# Binder design against the growth inhibitor PemK

Target, PemK from Pseudomonadota: MALPTPAPGLVISYAYLWRDQAGAGAEEGRKDRPCAIVLTTRDDEGDTVVYVAPITHSRPEGDHTAVALPPGVKRRLGLDAAASWIITRELNRFVWPGYDLRPVSRDKPDVFAWGFLPVELLEAVKRAVAAHQRAKRLRAVDRG

Starting minibinder: RRRIRVRRRLRLSPRGRVIIIFDVELLDDGIATYYRVVSEFDAKRVSEADIELQYFAALQRLR

All structures and binding effects described here were computed, and none was measured.

Mutant 1. With p.Glu52Gln and p.Phe56Asp, predicted binding was sharply reduced. In the binder's helix, Glu52 had rested against target Ala130, Gln133 and Arg134, and Phe56 against target Tyr51, Gln133, Leu138, Arg139 and Ala140. The mutant could not be placed reliably. Carboxylates suit partly nonpolar sites poorly, so Asp56 was the likelier cause, though neither edit was isolated.

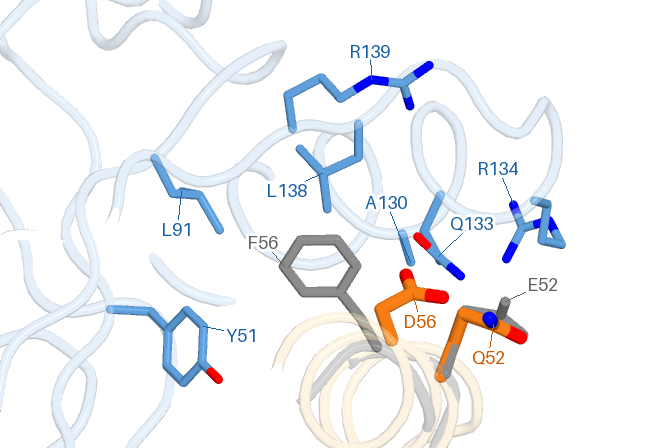
Edits p.Glu52Gln and p.Phe56Asp overlaid on the parent pose near target Tyr51, Gln133 and Arg134, with old side chains gray, new ones orange and target residues blue. Here and below, any dashes link polar atoms that lie close in one sampled model; the text goes by what most predictions agree on, which may be fewer bonds.

Mutant 2. The pair p.Ser47Ala and p.Gln54Lys was predicted to destabilize the complex greatly. Loop residue Ser47 had only grazed target Glu123, whereas helical Gln54 had touched target Leu39 and hydrogen-bonded to the Thr40 backbone. No dependable pose emerged, perhaps because lysine brought a charge beside the hydrophobic leucine.

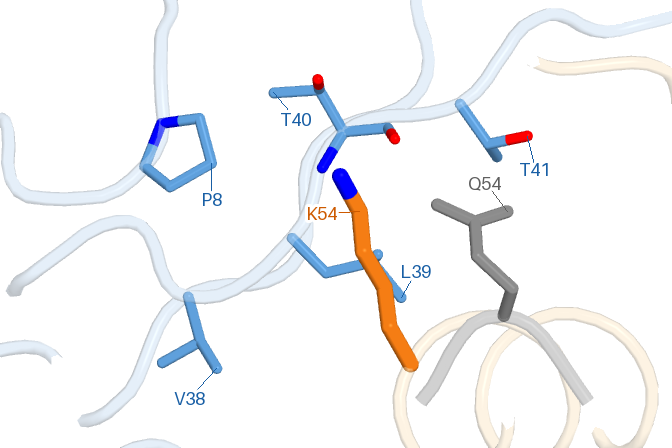
Edit p.Gln54Lys overlaid on the parent pose near target Leu39 and Thr40.

Mutant 3. After p.Ile31Arg, predicted binding was essentially unchanged. Neither side chain at this third-strand position kept contact with the target, which probably explained the tolerance. The edit was not retained.

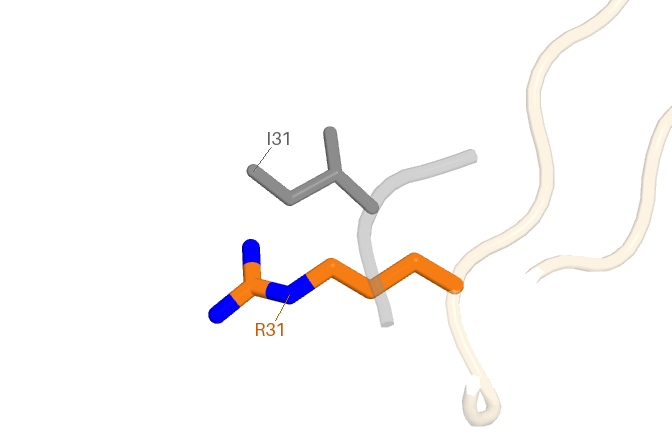
Edit p.Ile31Arg, with no target residue near enough to draw.

Mutant 4. The edit p.Arg17Thr was about level with the parent sequence by the score. This second-strand position made no lasting target contact before or after, and the edit was dropped.

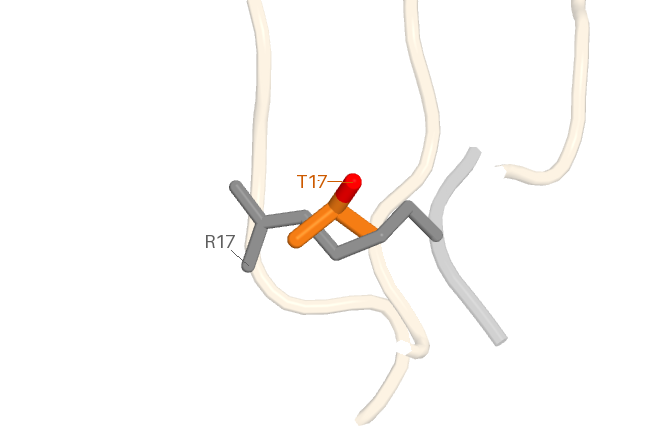
Edit p.Arg17Thr, with no target residue close enough to show.

Mutant 5. The modelled interface deteriorated severely with p.Asp50Gln and p.Phe56Arg. Neutral glutamine could not reproduce the salt bridge from helical Asp50 to target Lys126, and arginine put a positive charge where the aromatic ring had met target Leu138 and Arg139. Either change could have left the pose as uncertain as it was.

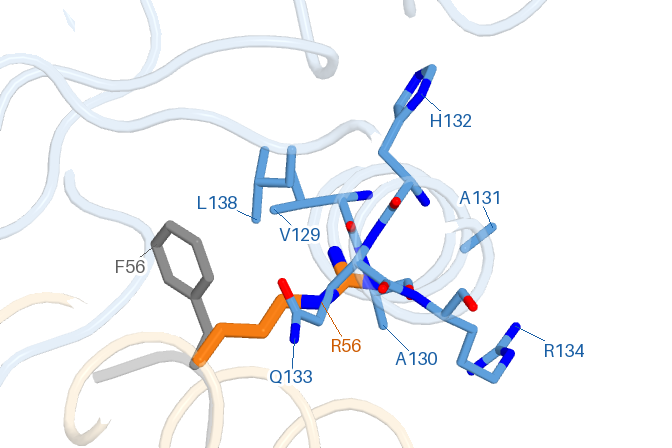
Edit p.Phe56Arg overlaid on the parent pose near target Gln133, Arg134 and Leu138.

Mutant 6. Combining p.Ser39Ala and p.Ala57Arg gave a design far inferior by the score, with no reliable placement. Ser39, in the third strand, had brushed target Thr41, while helical Ala57 had sat against target Tyr51. Arginine may have been too bulky there, but the lost serine hydroxyl could also have mattered.

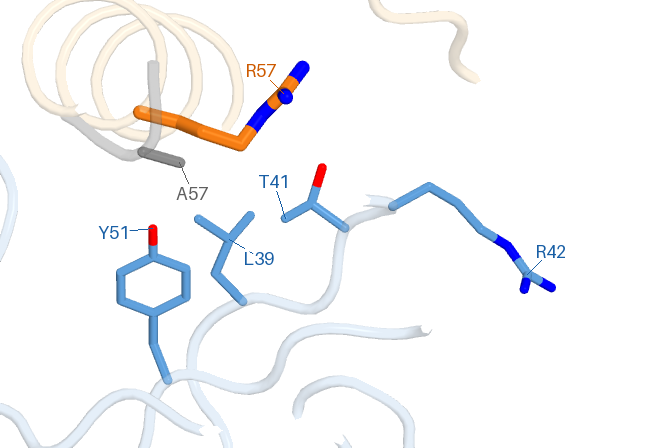
Edit p.Ala57Arg near target Leu39, Thr41 and Tyr51.

Mutant 7. With p.Ala49Gly and p.Phe56Tyr, predicted binding fell steeply and the pose became uncertain. Glycine removed the methyl that had touched target Lys126, and it tends to weaken helices. Tyrosine kept the ring but added a hydroxyl that the site around target Tyr51 and Leu138 may not have accommodated. Their effects were not separated.

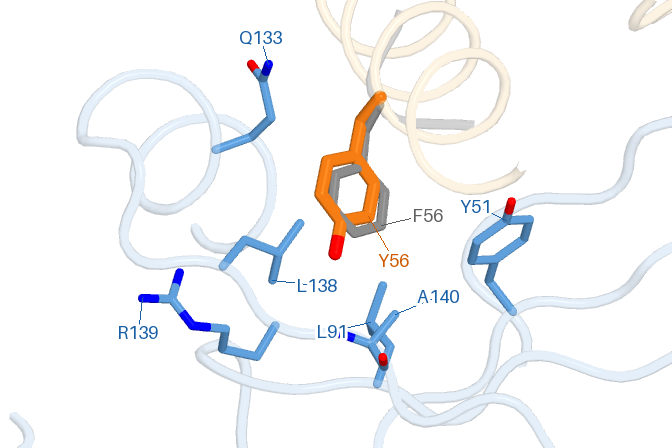
Edit p.Phe56Tyr among target Tyr51, Leu91, Leu138 and Arg139.

Mutant 8. The edits p.Asp50Ser and p.Arg61His were predicted to destabilize the complex, and its geometry was unresolved. Serine gave up the charge pairing with target Lys126. Near the helix end, Arg61 had reached the target's Arg42 backbone, Asp43 and Asp44, forming a salt bridge with the last. Shorter, mostly neutral histidine probably could not do the same.

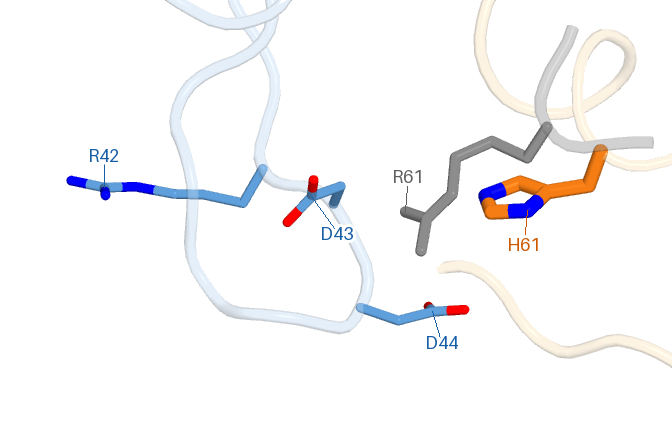
Edit p.Arg61His beside target Arg42, Asp43 and Asp44.

Mutant 9. The edit p.Tyr35Ala greatly improved the modelled interface. Both tyrosine and alanine merely skimmed target Asp44, but the rest of the third strand engaged. Binder Arg36 and Val38 formed backbone hydrogen bonds with target Asp44 and Arg42, respectively, and binder Val37 settled against target Thr41. Meanwhile, binder Gln54 lost its hold on target Leu39 and Thr40, and binder Gln60 left target Tyr51. Removing the bulky ring apparently let the two backbones pair. This mutant became the parent sequence.

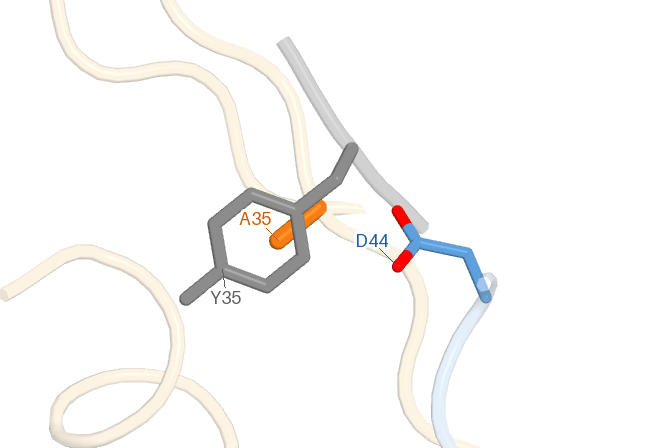
Edit p.Tyr35Ala next to target Asp44.

Mutant 10. Adding p.Tyr55Asn and p.Leu59Thr strongly reduced predicted binding. Both helical positions had been in marginal contact with target Gln133, which Asn55 kept and Thr59 lost. The helix gained contacts with target Leu39, Arg127 and Ala130, but those newly made by binder residues 36 to 38 disappeared. The smaller, polar side chains may have altered how the helix sat against the binder's own strands.

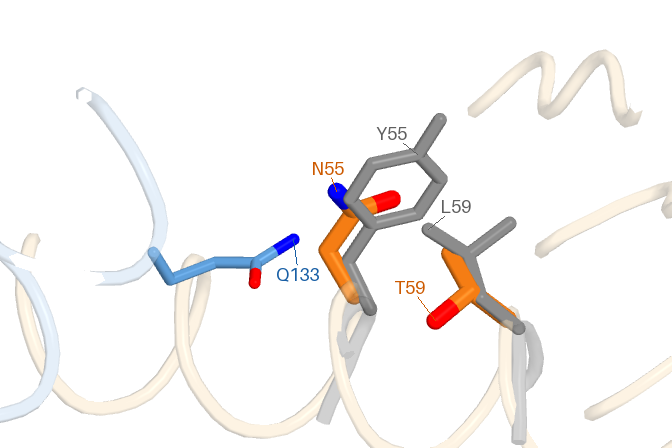
Edits p.Tyr55Asn and p.Leu59Thr near target Gln133.

Mutant 11. The mutant carrying p.Ser39Asn and p.Asp50His was far inferior by the score and could not be positioned with confidence. In the parent sequence, Ser39 hydrogen-bonded to the target's Thr40 backbone and Asp50 paired with target Lys126. Asparagine may have crowded the adjoining strands, while histidine removed the negative charge.

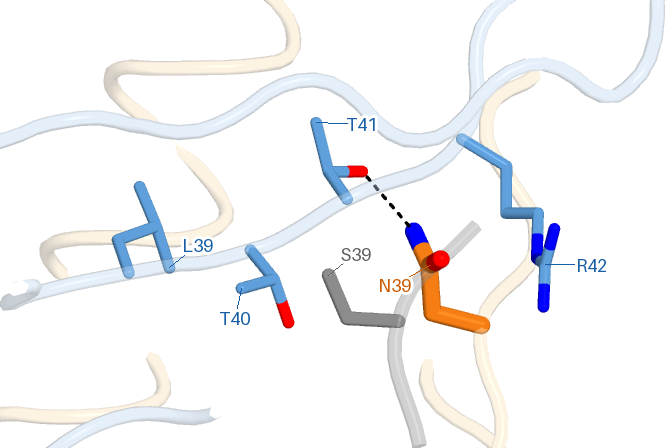
Edit p.Ser39Asn beside target Leu39, Thr40, Thr41 and Arg42.

Mutant 12. On its own, p.Arg45Glu was predicted to destabilize the complex substantially. The loop arginine had lain against target Val119, whereas glutamate made no steady contact. Binder Arg61 also lost a salt bridge to target Asp43. The shorter side chain presumably could not cover the valine, and nearby target Glu123 may have repelled it.

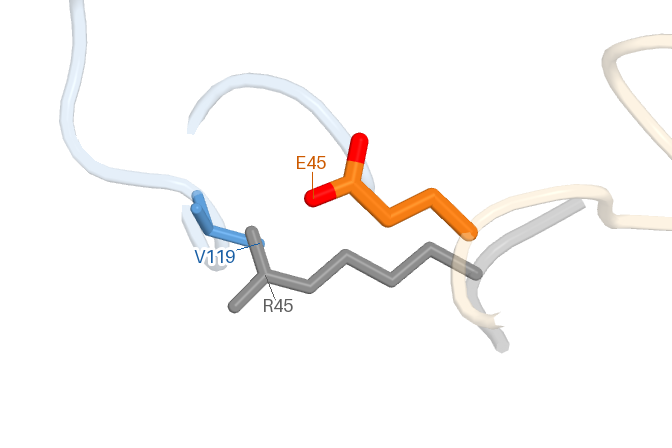
Edit p.Arg45Glu near target Val119.

Mutant 13. Predicted binding was heavily reduced by p.Leu53Phe, and no trustworthy pose remained. Leucine had fitted against Lys126 and Val129 of the target's helix. Since phenylalanine is also hydrophobic, the loss suggested a site too tight for a larger, rigid ring.

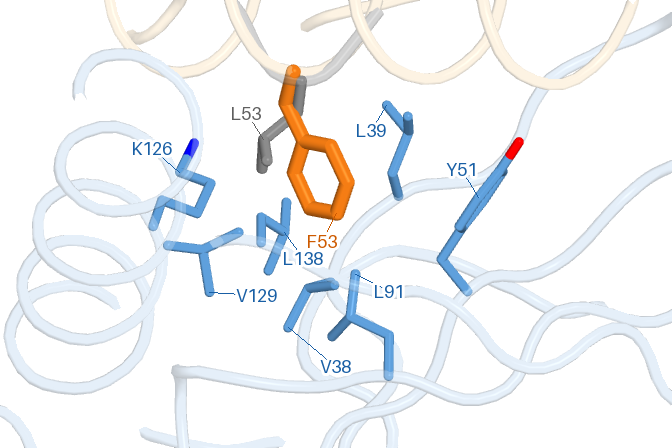
Edit p.Leu53Phe among target Leu39, Tyr51, Lys126 and Val129.

Mutant 14. With p.Glu48Arg and p.Arg61Ala, predicted binding improved. Helical Glu48 had made no stable contact, and its replacement approached the like-charged target Arg134. Ala61 only grazed target Arg93, giving up the parent's salt bridges to target Asp43, Asp44 and Glu45. The binder also lost the Arg36 backbone bond and the Glu52 contact with target Gln133, while its Asp50 neared the acidic target Glu123. These contacts did not explain the gain. Both edits were carried forward.

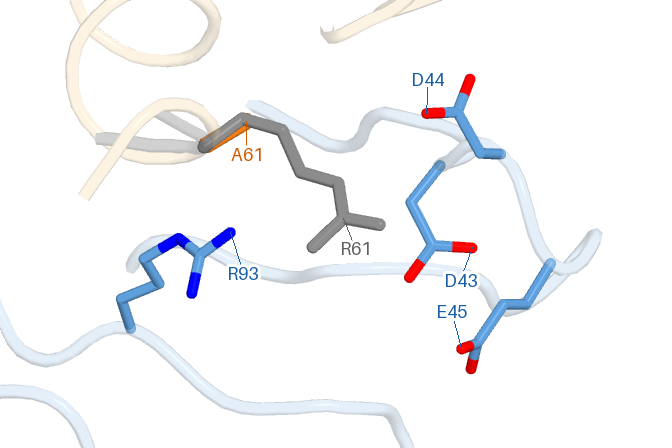
Edit p.Arg61Ala near target Asp43, Asp44, Glu45 and Arg93.

Mutant 15. The combination of p.Ile31Arg and p.Gln54Val was superior by the score. Arg31 still made no lasting contact, and Val54, like the glutamine, touched target Leu39 only lightly. However, binder Leu53 gained contact with that leucine, and binder Ser39 with target Thr41. Because p.Ile31Arg alone had been neutral in the starting design, the compact, nonpolar valine was the likelier contributor, perhaps by allowing a closer fit. Both edits entered the parent sequence.

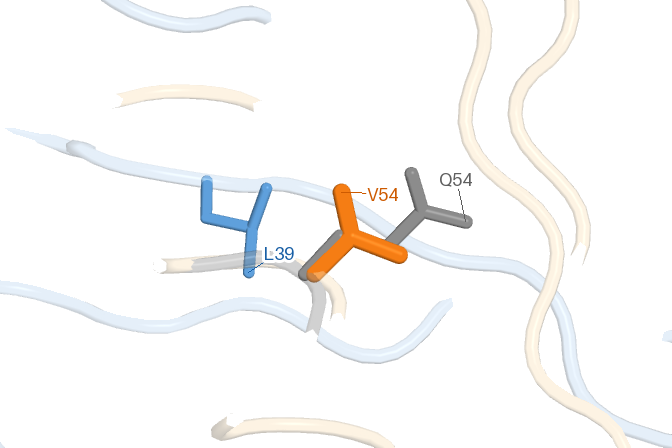
Edit p.Gln54Val beside target Leu39.

Mutant 16. The modelled interface deteriorated with p.Arg45Ile and p.Glu52Arg. Ile45 lost the contact with target Val119 and just reached target Glu123. Arg52 stayed against target Ala130 and Arg134 and gained a hydrogen bond to Gln133, but the salt bridge to Arg134 gave way to adjacent positive charges. Either loss could have outweighed the new bond.

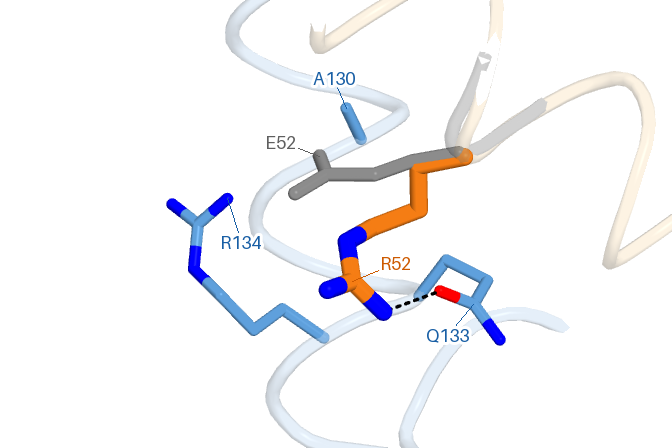
Edit p.Glu52Arg near target Ala130, Gln133 and Arg134.

The best design was mutant 15, carrying p.Ile31Arg, p.Tyr35Ala, p.Glu48Arg, p.Gln54Val and p.Arg61Ala. It had a confidently modelled interface and far better predicted binding than the start.

Final sequence: RRRIRVRRRLRLSPRGRVIIIFDVELLDDGRATYARVVSEFDAKRVSRADIELVYFAALQALR

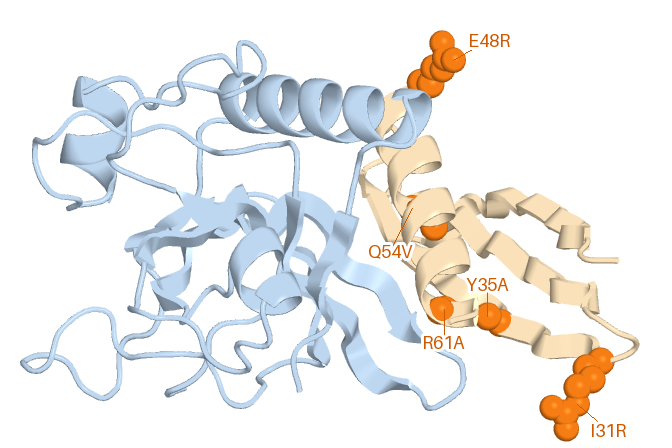
The final complex, with the target pale blue, the binder pale orange and side chains differing from the start as orange spheres.

Overall, the predictions favored a binder that laid both a strand and a helix against PemK. Strand residues 37 to 39 ran along target Thr40 to Arg42, aided by a small side chain at binder position 35. The preferred helix offered Leu53 to target Leu39, Lys126 and Val129, and Phe56 to the site around target Tyr51 and Leu138, with alanines at 49 and 57 and valine at 54. Acidic binder residues at 50 and 52 complemented target Lys126 and Arg134, and the long binder Arg45 covered target Val119. The salt bridges of binder Arg61 were dispensable.

The clearest changes to avoid were an aromatic ring at binder position 53 and an acid at 45. On evidence from paired edits only, the predictions also disfavored replacing Phe56, Asp50, Glu52 or Ser39, placing long basic side chains at 54 or 57, and making 55 and 59 small and polar.